The target is a VOC domain-containing protein from an unclassified Corynebacterium, or possibly one domain of it: MTNLSISIGAINVLADNPTKLAGFWSEVTGGTTHPSHDDVYLAPDNPSGFAMFFRKSSTPLWTMAPSRTHVDLTVPYGQRESTVERLIDLGAQGLWSITDEHPHVQWTTMKDPEGNLFCIAEHPPVDTY

The starting design is a 79-residue minibinder: SVYENLTLNDVATVLKRQGFSKNDIVYIMGTVDNVLEDAKSKGEDSFTLILDETDEKGDDYKITVIWRDGRFILDLEKL

Folding the sequences together gives this model.
Amino acid sequence: MTNLSISIGAINVLADNPTKLAGFWSEVTGGTTHPSHDDVYLAPDNPSGFAMFFRKSSTPLWTMAPSRTHVDLTVPYGQRESTVERLIDLGAQGLWSITDEHPHVQWTTMKDPEGNLFCIAEHPPVDTY
Amino acid sequence: SVYENLTLNDVATVLKRQGFSKNDIVYIMGTVDNVLEDAKSKGEDSFTLILDETDEKGDDYKITVIWRDGRFILDLEKL
Repeated sequence: MTNLSISIGAINVLADNPTKLAGFWSEVTGGTTHPSHDDVYLAPDNPSGFAMFFRKSSTPLWTMAPSRTHVDLTVPYGQRESTVERLIDLGAQGLWSITDEHPHVQWTTMKDPEGNLFCIAEHPPVDTY
Repeated sequence: SVYENLTLNDVATVLKRQGFSKNDIVYIMGTVDNVLEDAKSKGEDSFTLILDETDEKGDDYKITVIWRDGRFILDLEKL
């Protein structure tokens, strides 16, 4: 039996300002930006990370409905609120939090500087403490 | 059911307690926030948004979100 090995090469994002948006996500992931014409590649800082590719949009990007997909990020338990505060200082917007689903997950939904939705989640420990 | 005088976070919380999935809440609330920001950019002080969505149990709802004077009204009508 042969297993197919698949990994995320890059998450592609259309952007009004690829340089600025990649700068924000560089602070989120710890990655390094590599400009290419009007686009920016964001390399991960470790082998288990993921890349992003911010491509210059030729048209305005506002829509009433958000994308059907979003990046869902996990931080160590206890670090969700401080992470959200740091990301707001970097230009994100904190929108809402759901915290009454313990012990499974607690999350805050955010927009990046260009209005792309993403979540910062933490997972409370189960049966312990 | 009708819920009044809600913050944006309250709307998300009510939807979660009603049984909508995380992904549906993100989609619904992302739409609400986009319409809110558009209304604010145009100097509008109210809007009404009507959505049809299905909860995790498979029940269909008409969701009416009204924003007025900085607060939300949420009407969840089972179809």

The site spans several target strands and nearby loops. The binder's first helix lies against target Trp96 and Ile98, next to the acidic Asp100 and Glu101. Its second helix runs from target Asp72 and Trp107, past Leu117 and Lys111, to the loop around Met64.

All structures and changes in binding described here are computed, not measured. Each trial mutates the parent, meaning the best design so far, and is compared with it.

What does Met29Phe do in the middle of the second helix?

Prediction: The modelled interaction gets much weaker. Binder Met29 rests against target Trp96, and with phenylalanine there the binder has no reliable placement. A rigid ring may not fit where a flexible methionine can adapt.

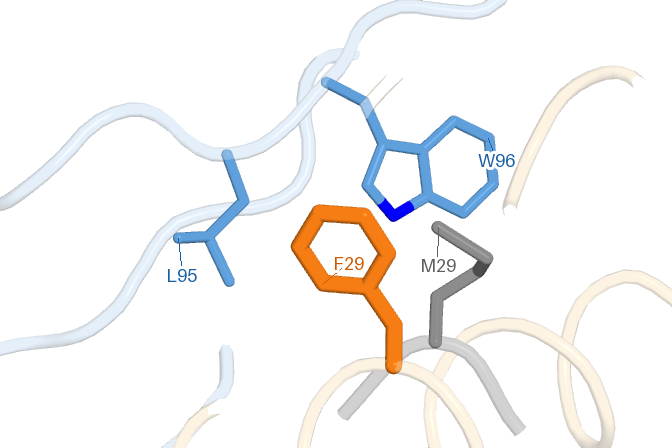
Met29Phe, with the old side chain in gray, the new one in orange, and target Leu95 and Trp96 in blue. Each close-up shows one of several predicted models, with close polar atoms joined by dashes; some don't hold up in repeat predictions, and the text doesn't count them.

How does the same ring fare farther along that helix, as Val35Phe?

Prediction: It scores about level with the parent, which is retained. Both side chains lie against target Met64, while binder Asp38 shifts from target Trp62 to Met64. There seems to be room for bulk, but little reward.

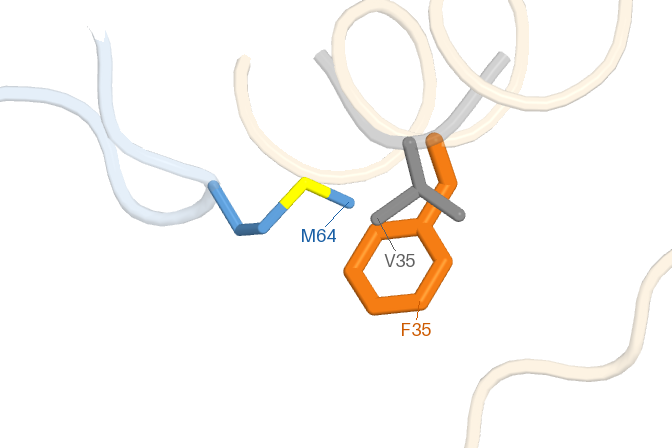
Val35Phe beside target Met64.

What happens when Asn34Asp turns the neighboring amide into an acid?

Prediction: This is expected to hurt badly. Binder Asn34 hydrogen-bonds to target Lys111 and to the backbone of Thr63 and Met64, whereas the variant has no dependable pose. Aspartate's side chain cannot donate a hydrogen bond, which the target loop may require.

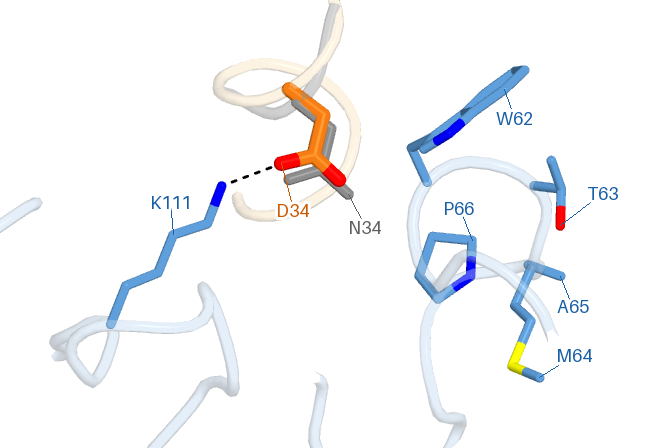
Asn34Asp with the target loop from Trp62 to Pro66 and target Lys111.

What comes of adding a side chain to the second helix with Gly30Gln?

Prediction: The variant scores far below the parent. Binder Gly30 only grazes target Pro66, Trp96 and Leu117, yet glutamine leaves the complex uncertain. Glycine's small size probably lets the helix sit close, so sparse contact need not mean spare room.

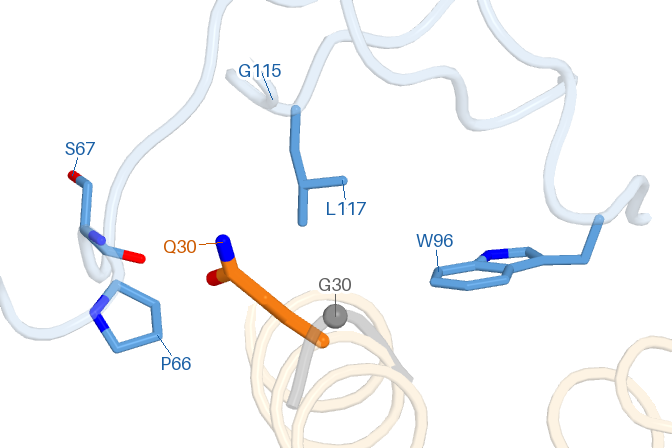
Gly30Gln among target Pro66, Ser67, Trp96, Gly115 and Leu117.

How does Asn23Met, a nonpolar substitution early in the second helix, compare?

Prediction: It underperforms in silico. Binder Asn23 hardly reaches target His70, while methionine packs against it. The added contact does not explain the decline.

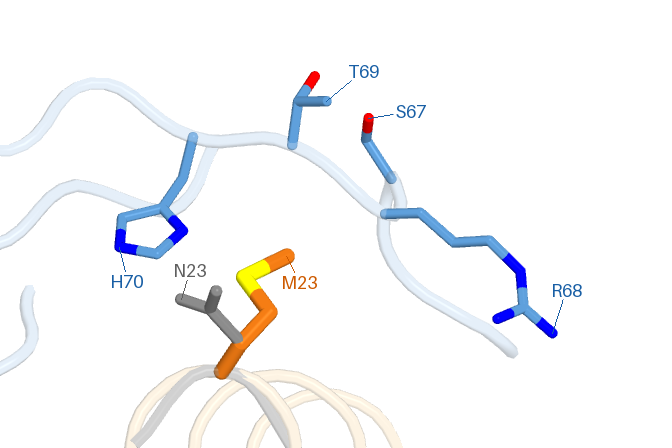
Asn23Met near target Ser67, Arg68, Thr69 and His70.

Over on the first helix, what is the effect of Ala12Arg?

Prediction: It is predicted to weaken binding sharply. Binder Ala12 sits against target Trp96, and no convincing arrangement emerges with arginine. Although acidic target residues are nearby, the long, charged side chain is probably too large for this spot.

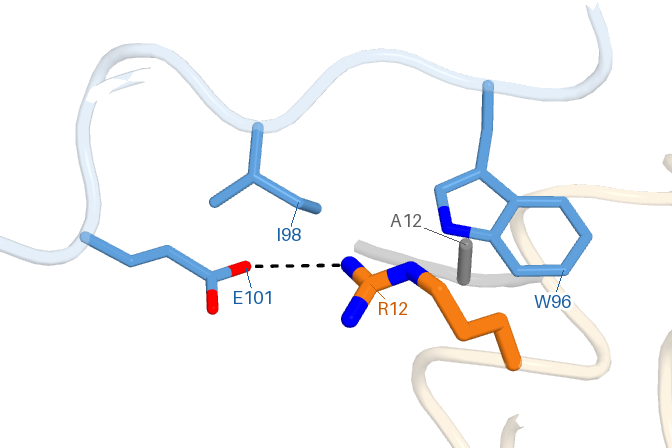
Ala12Arg with target Trp96, Ile98 and Glu101.

What if Tyr27His trades one ring for another on the second helix?

Prediction: The modelled interaction gets weaker. Binder Tyr27 spreads across target Ala65, Pro66 and Arg68, but histidine keeps only Pro66. The smaller ring seems to cover too little of the loop.

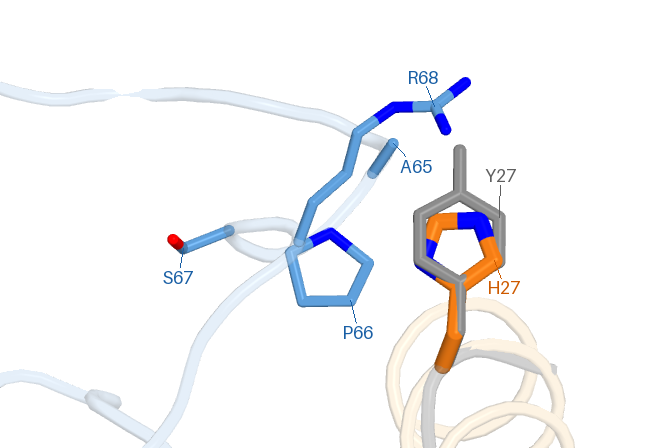
Tyr27His beside target Ala65, Pro66, Ser67 and Arg68.

What follows when Lys16Tyr replaces a charge on the first helix with an aromatic ring?

Prediction: The variant outperforms the starting design in silico and becomes the parent. Binder Lys16 touches target Ile98 and forms a salt bridge with Glu101. Tyrosine gives up that bridge, keeps Ile98 and reaches target Asp100, His102 and Trp107, while binder Val26 picks up target Thr109. Broader packing appears to outweigh the lost charge pair.

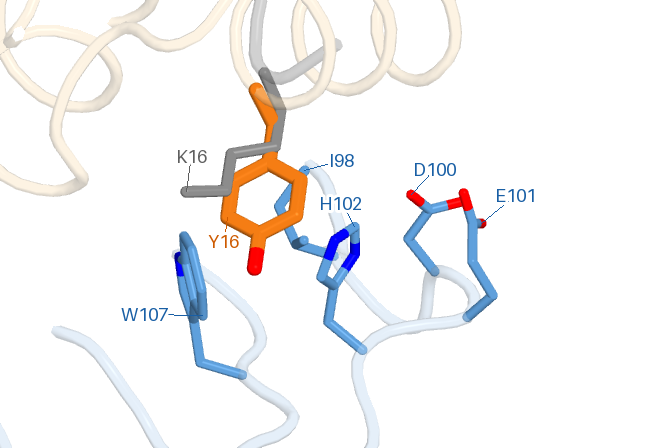
Lys16Tyr among target Ile98, Asp100, Glu101, His102 and Trp107.

With Tyr16 in place, what does Asp33His do on the second helix?

Prediction: It is predicted to strengthen binding, making Lys16Tyr + Asp33His the parent. Binder Asp33 forms a salt bridge with target Lys111. Histidine hydrogen-bonds to that lysine and packs against both it and target Leu95, though binder Val26 loses target Thr109. A polar ring may suit this patch because it can meet both lysine's charged tip and the hydrocarbon around it.

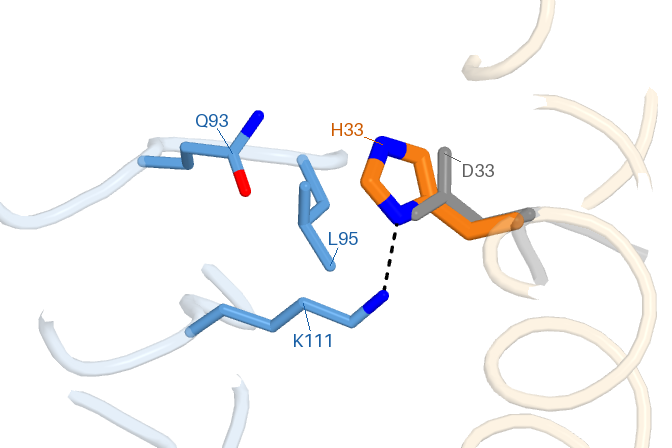
Asp33His with target Gln93, Leu95 and Lys111.

How does the design respond to Lys22Leu, near the start of the second helix?

Prediction: It scores far below the parent. Binder Lys22 pairs its charge with target Asp72 and lies along Trp107 and Cys119, while the leucine variant cannot be placed with confidence. Leucine is shorter, branched and uncharged, so the lost salt bridge and the altered shape are both plausible causes.

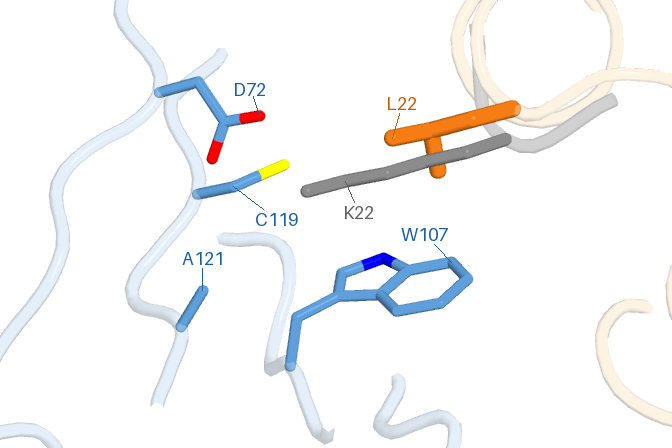
Lys22Leu, laid onto the parent's pose, with target Asp72, Trp107, Cys119 and Ala121.

What does shortening an acid late in the second helix, Glu37Asp, bring?

Prediction: Modelled binding is about the same, and the parent stays. Binder Glu37 has no lasting target contact, whereas aspartate forms a salt bridge with target Lys111. Exposed charge pairs often contribute little because water competes for them, which may apply here.

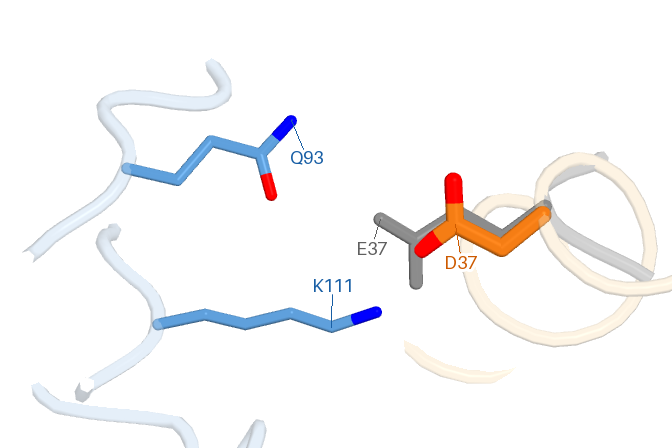
Glu37Asp near target Gln93 and Lys111.

How does Asn34Asp fare now that its binder neighbor is His33?

Prediction: Again it is expected to hurt greatly. Aspartate makes a salt bridge with target Lys111 but loses asparagine's hydrogen bonds to the backbone of Thr63 and Met64. Binder Tyr27, Val35 and Asp38 also lose target Ala65, Met64 and Trp62, respectively. This suggests that Asn34 holds the loop against the helix in a way a charge pair cannot replace.

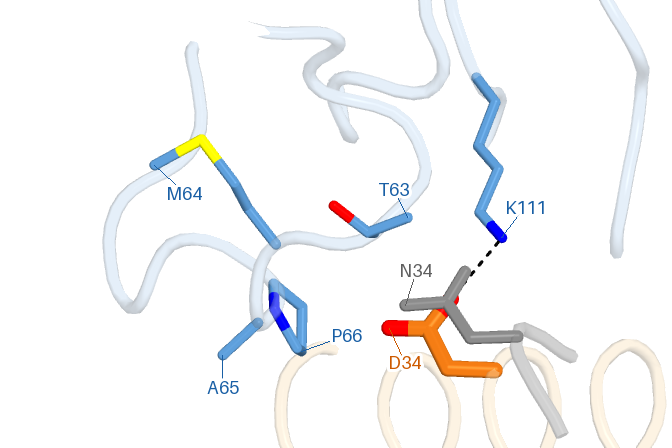
Asn34Asp with target Thr63, Met64, Ala65, Pro66 and Lys111.

What happens when Asn9Gln lengthens an amide on the first helix?

Prediction: It roughly ties with the parent and is not kept. Either amide rests on target Trp96 and hydrogen-bonds to the backbone of Ser97, so the two seem to do the same job.

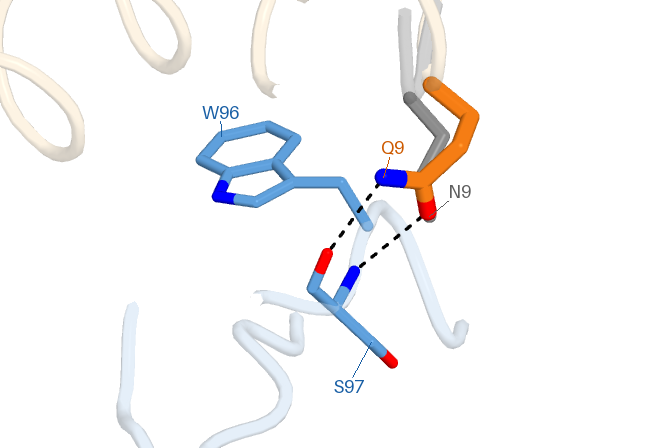
Asn9Gln beside target Trp96 and Ser97.

One helical turn along, what is the effect of Thr13Asp?

Prediction: The modelled interaction is essentially unchanged, and threonine stays. Both side chains merely brush target Ser97 and Ile98, probably too lightly for the new charge to matter.

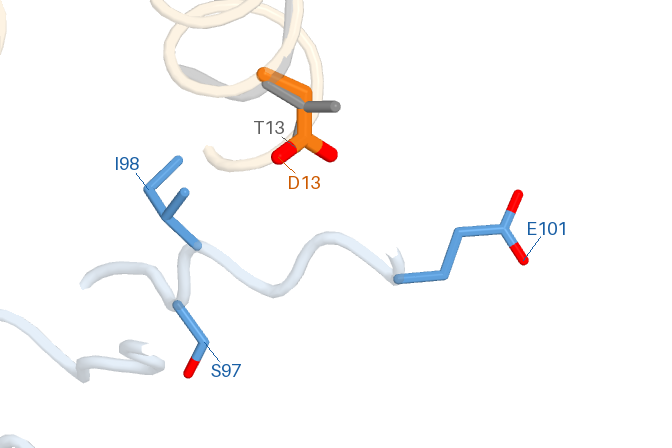
Thr13Asp near target Ser97, Ile98 and Glu101.

Back in the middle of the second helix, what does Met29Ala do?

Prediction: It scores above the parent and is carried forward. Alanine keeps methionine's contact with target Trp96, and binder Ile25 now meets that ring too. Taken with the result for phenylalanine, this suggests that less bulk at position 29 lets the helix settle more snugly around the tryptophan.

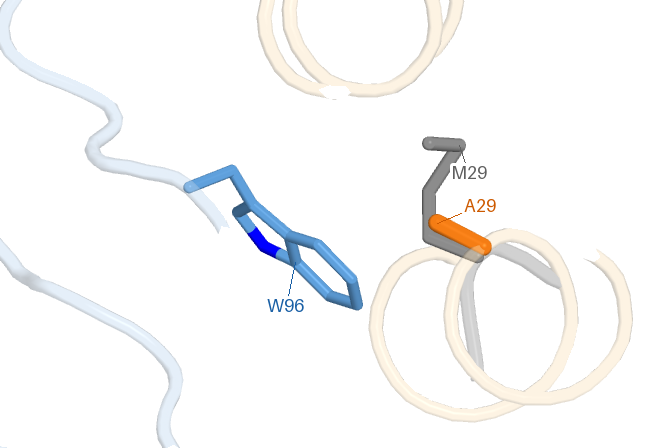
Met29Ala beside target Trp96.

What if the first helix takes a positive charge through Thr13Lys?

Prediction: Little change in binding is expected, so the parent stands. Lysine, like threonine, only skims the target around Ser97 and Ile98. Binder Arg17 gains a salt bridge with target Glu101 while binder Tyr16 loses its packing with target Asp100, shifts that may offset each other.

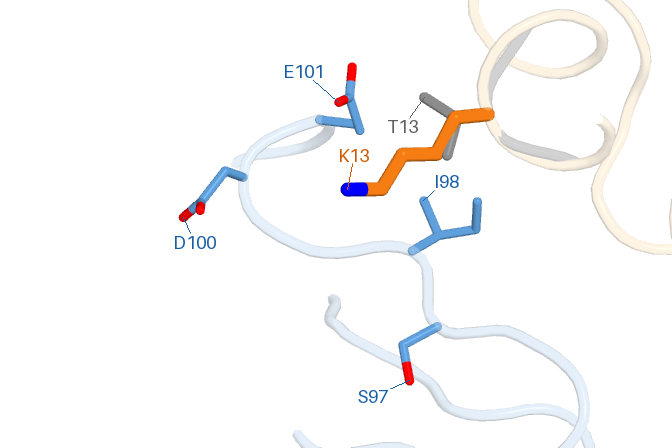
Thr13Lys with target Ser97, Ile98, Asp100 and Glu101.

How does Asn9Gln behave in a parent that carries Ala29?

Prediction: It again scores about even and is left out. Glutamine reproduces asparagine's contact with target Trp96 and its hydrogen bond to the Ser97 backbone, with no evident benefit from the extra length.

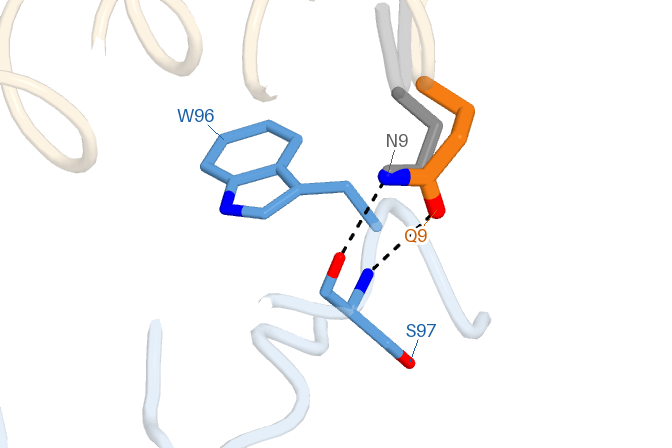
Asn9Gln with target Trp96 and Ser97.

What does Val35Tyr do where the second helix meets the target loop?

Prediction: It performs much like the parent in silico, and valine stays. Tyrosine keeps valine's contact with target Met64, which gains binder Asp38 as a partner but loses binder Thr31. As with phenylalanine, a ring seems to rearrange the local packing without improving it.

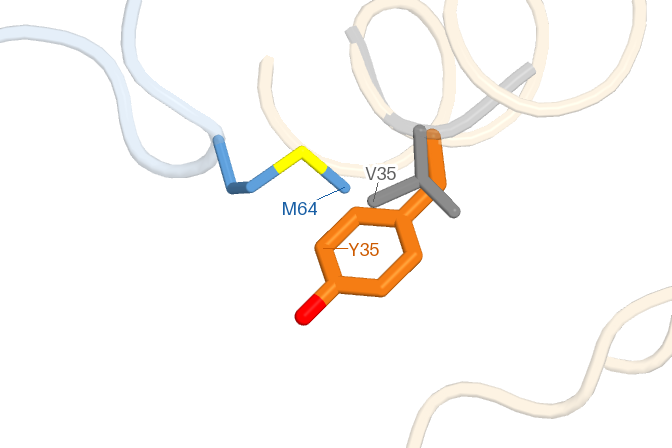
Val35Tyr beside target Met64.

The best design overall is Lys16Tyr + Met29Ala + Asp33His. It scores far above the starting design, and its interface is predicted with confidence.

Its sequence is: SVYENLTLNDVATVLYRQGFSKNDIVYIAGTVHNVLEDAKSKGEDSFTLILDETDEKGDDYKITVIWRDGRFILDLEKL

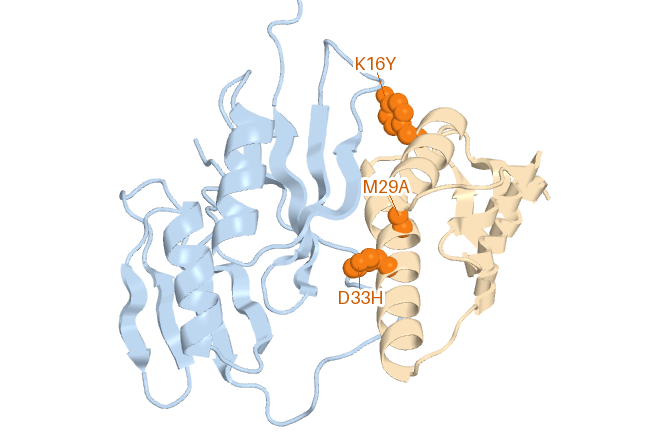
The whole final complex, with the target in pale blue, the binder in pale orange, and the side chains changed by Lys16Tyr + Met29Ala + Asp33His as orange spheres.

Against this target, the predictions favor a close fit around Trp96, supplied by binder Leu8, Asn9, Ala12, Ile25 and Ala29. Small side chains are preferred at binder positions 12, 29 and 30, and either amide serves at 9. Rings are favored on the flanks: tyrosine at 16 against target Ile98 and Trp107, tyrosine at 27 across the target loop at Pro66, and histidine at 33 against target Leu95 and Lys111.

The predictions also favor keeping binder Lys22 paired with target Asp72, and binder Asn34 bonded to the target backbone at Thr63 and Met64. Binder positions 13, 35 and 37 tolerate the substitutions tried without gaining from them. The changes to avoid are added bulk at 12, 29 or 30, leucine at 22, aspartate at 34 and, less severely, methionine at 23 or histidine at 27.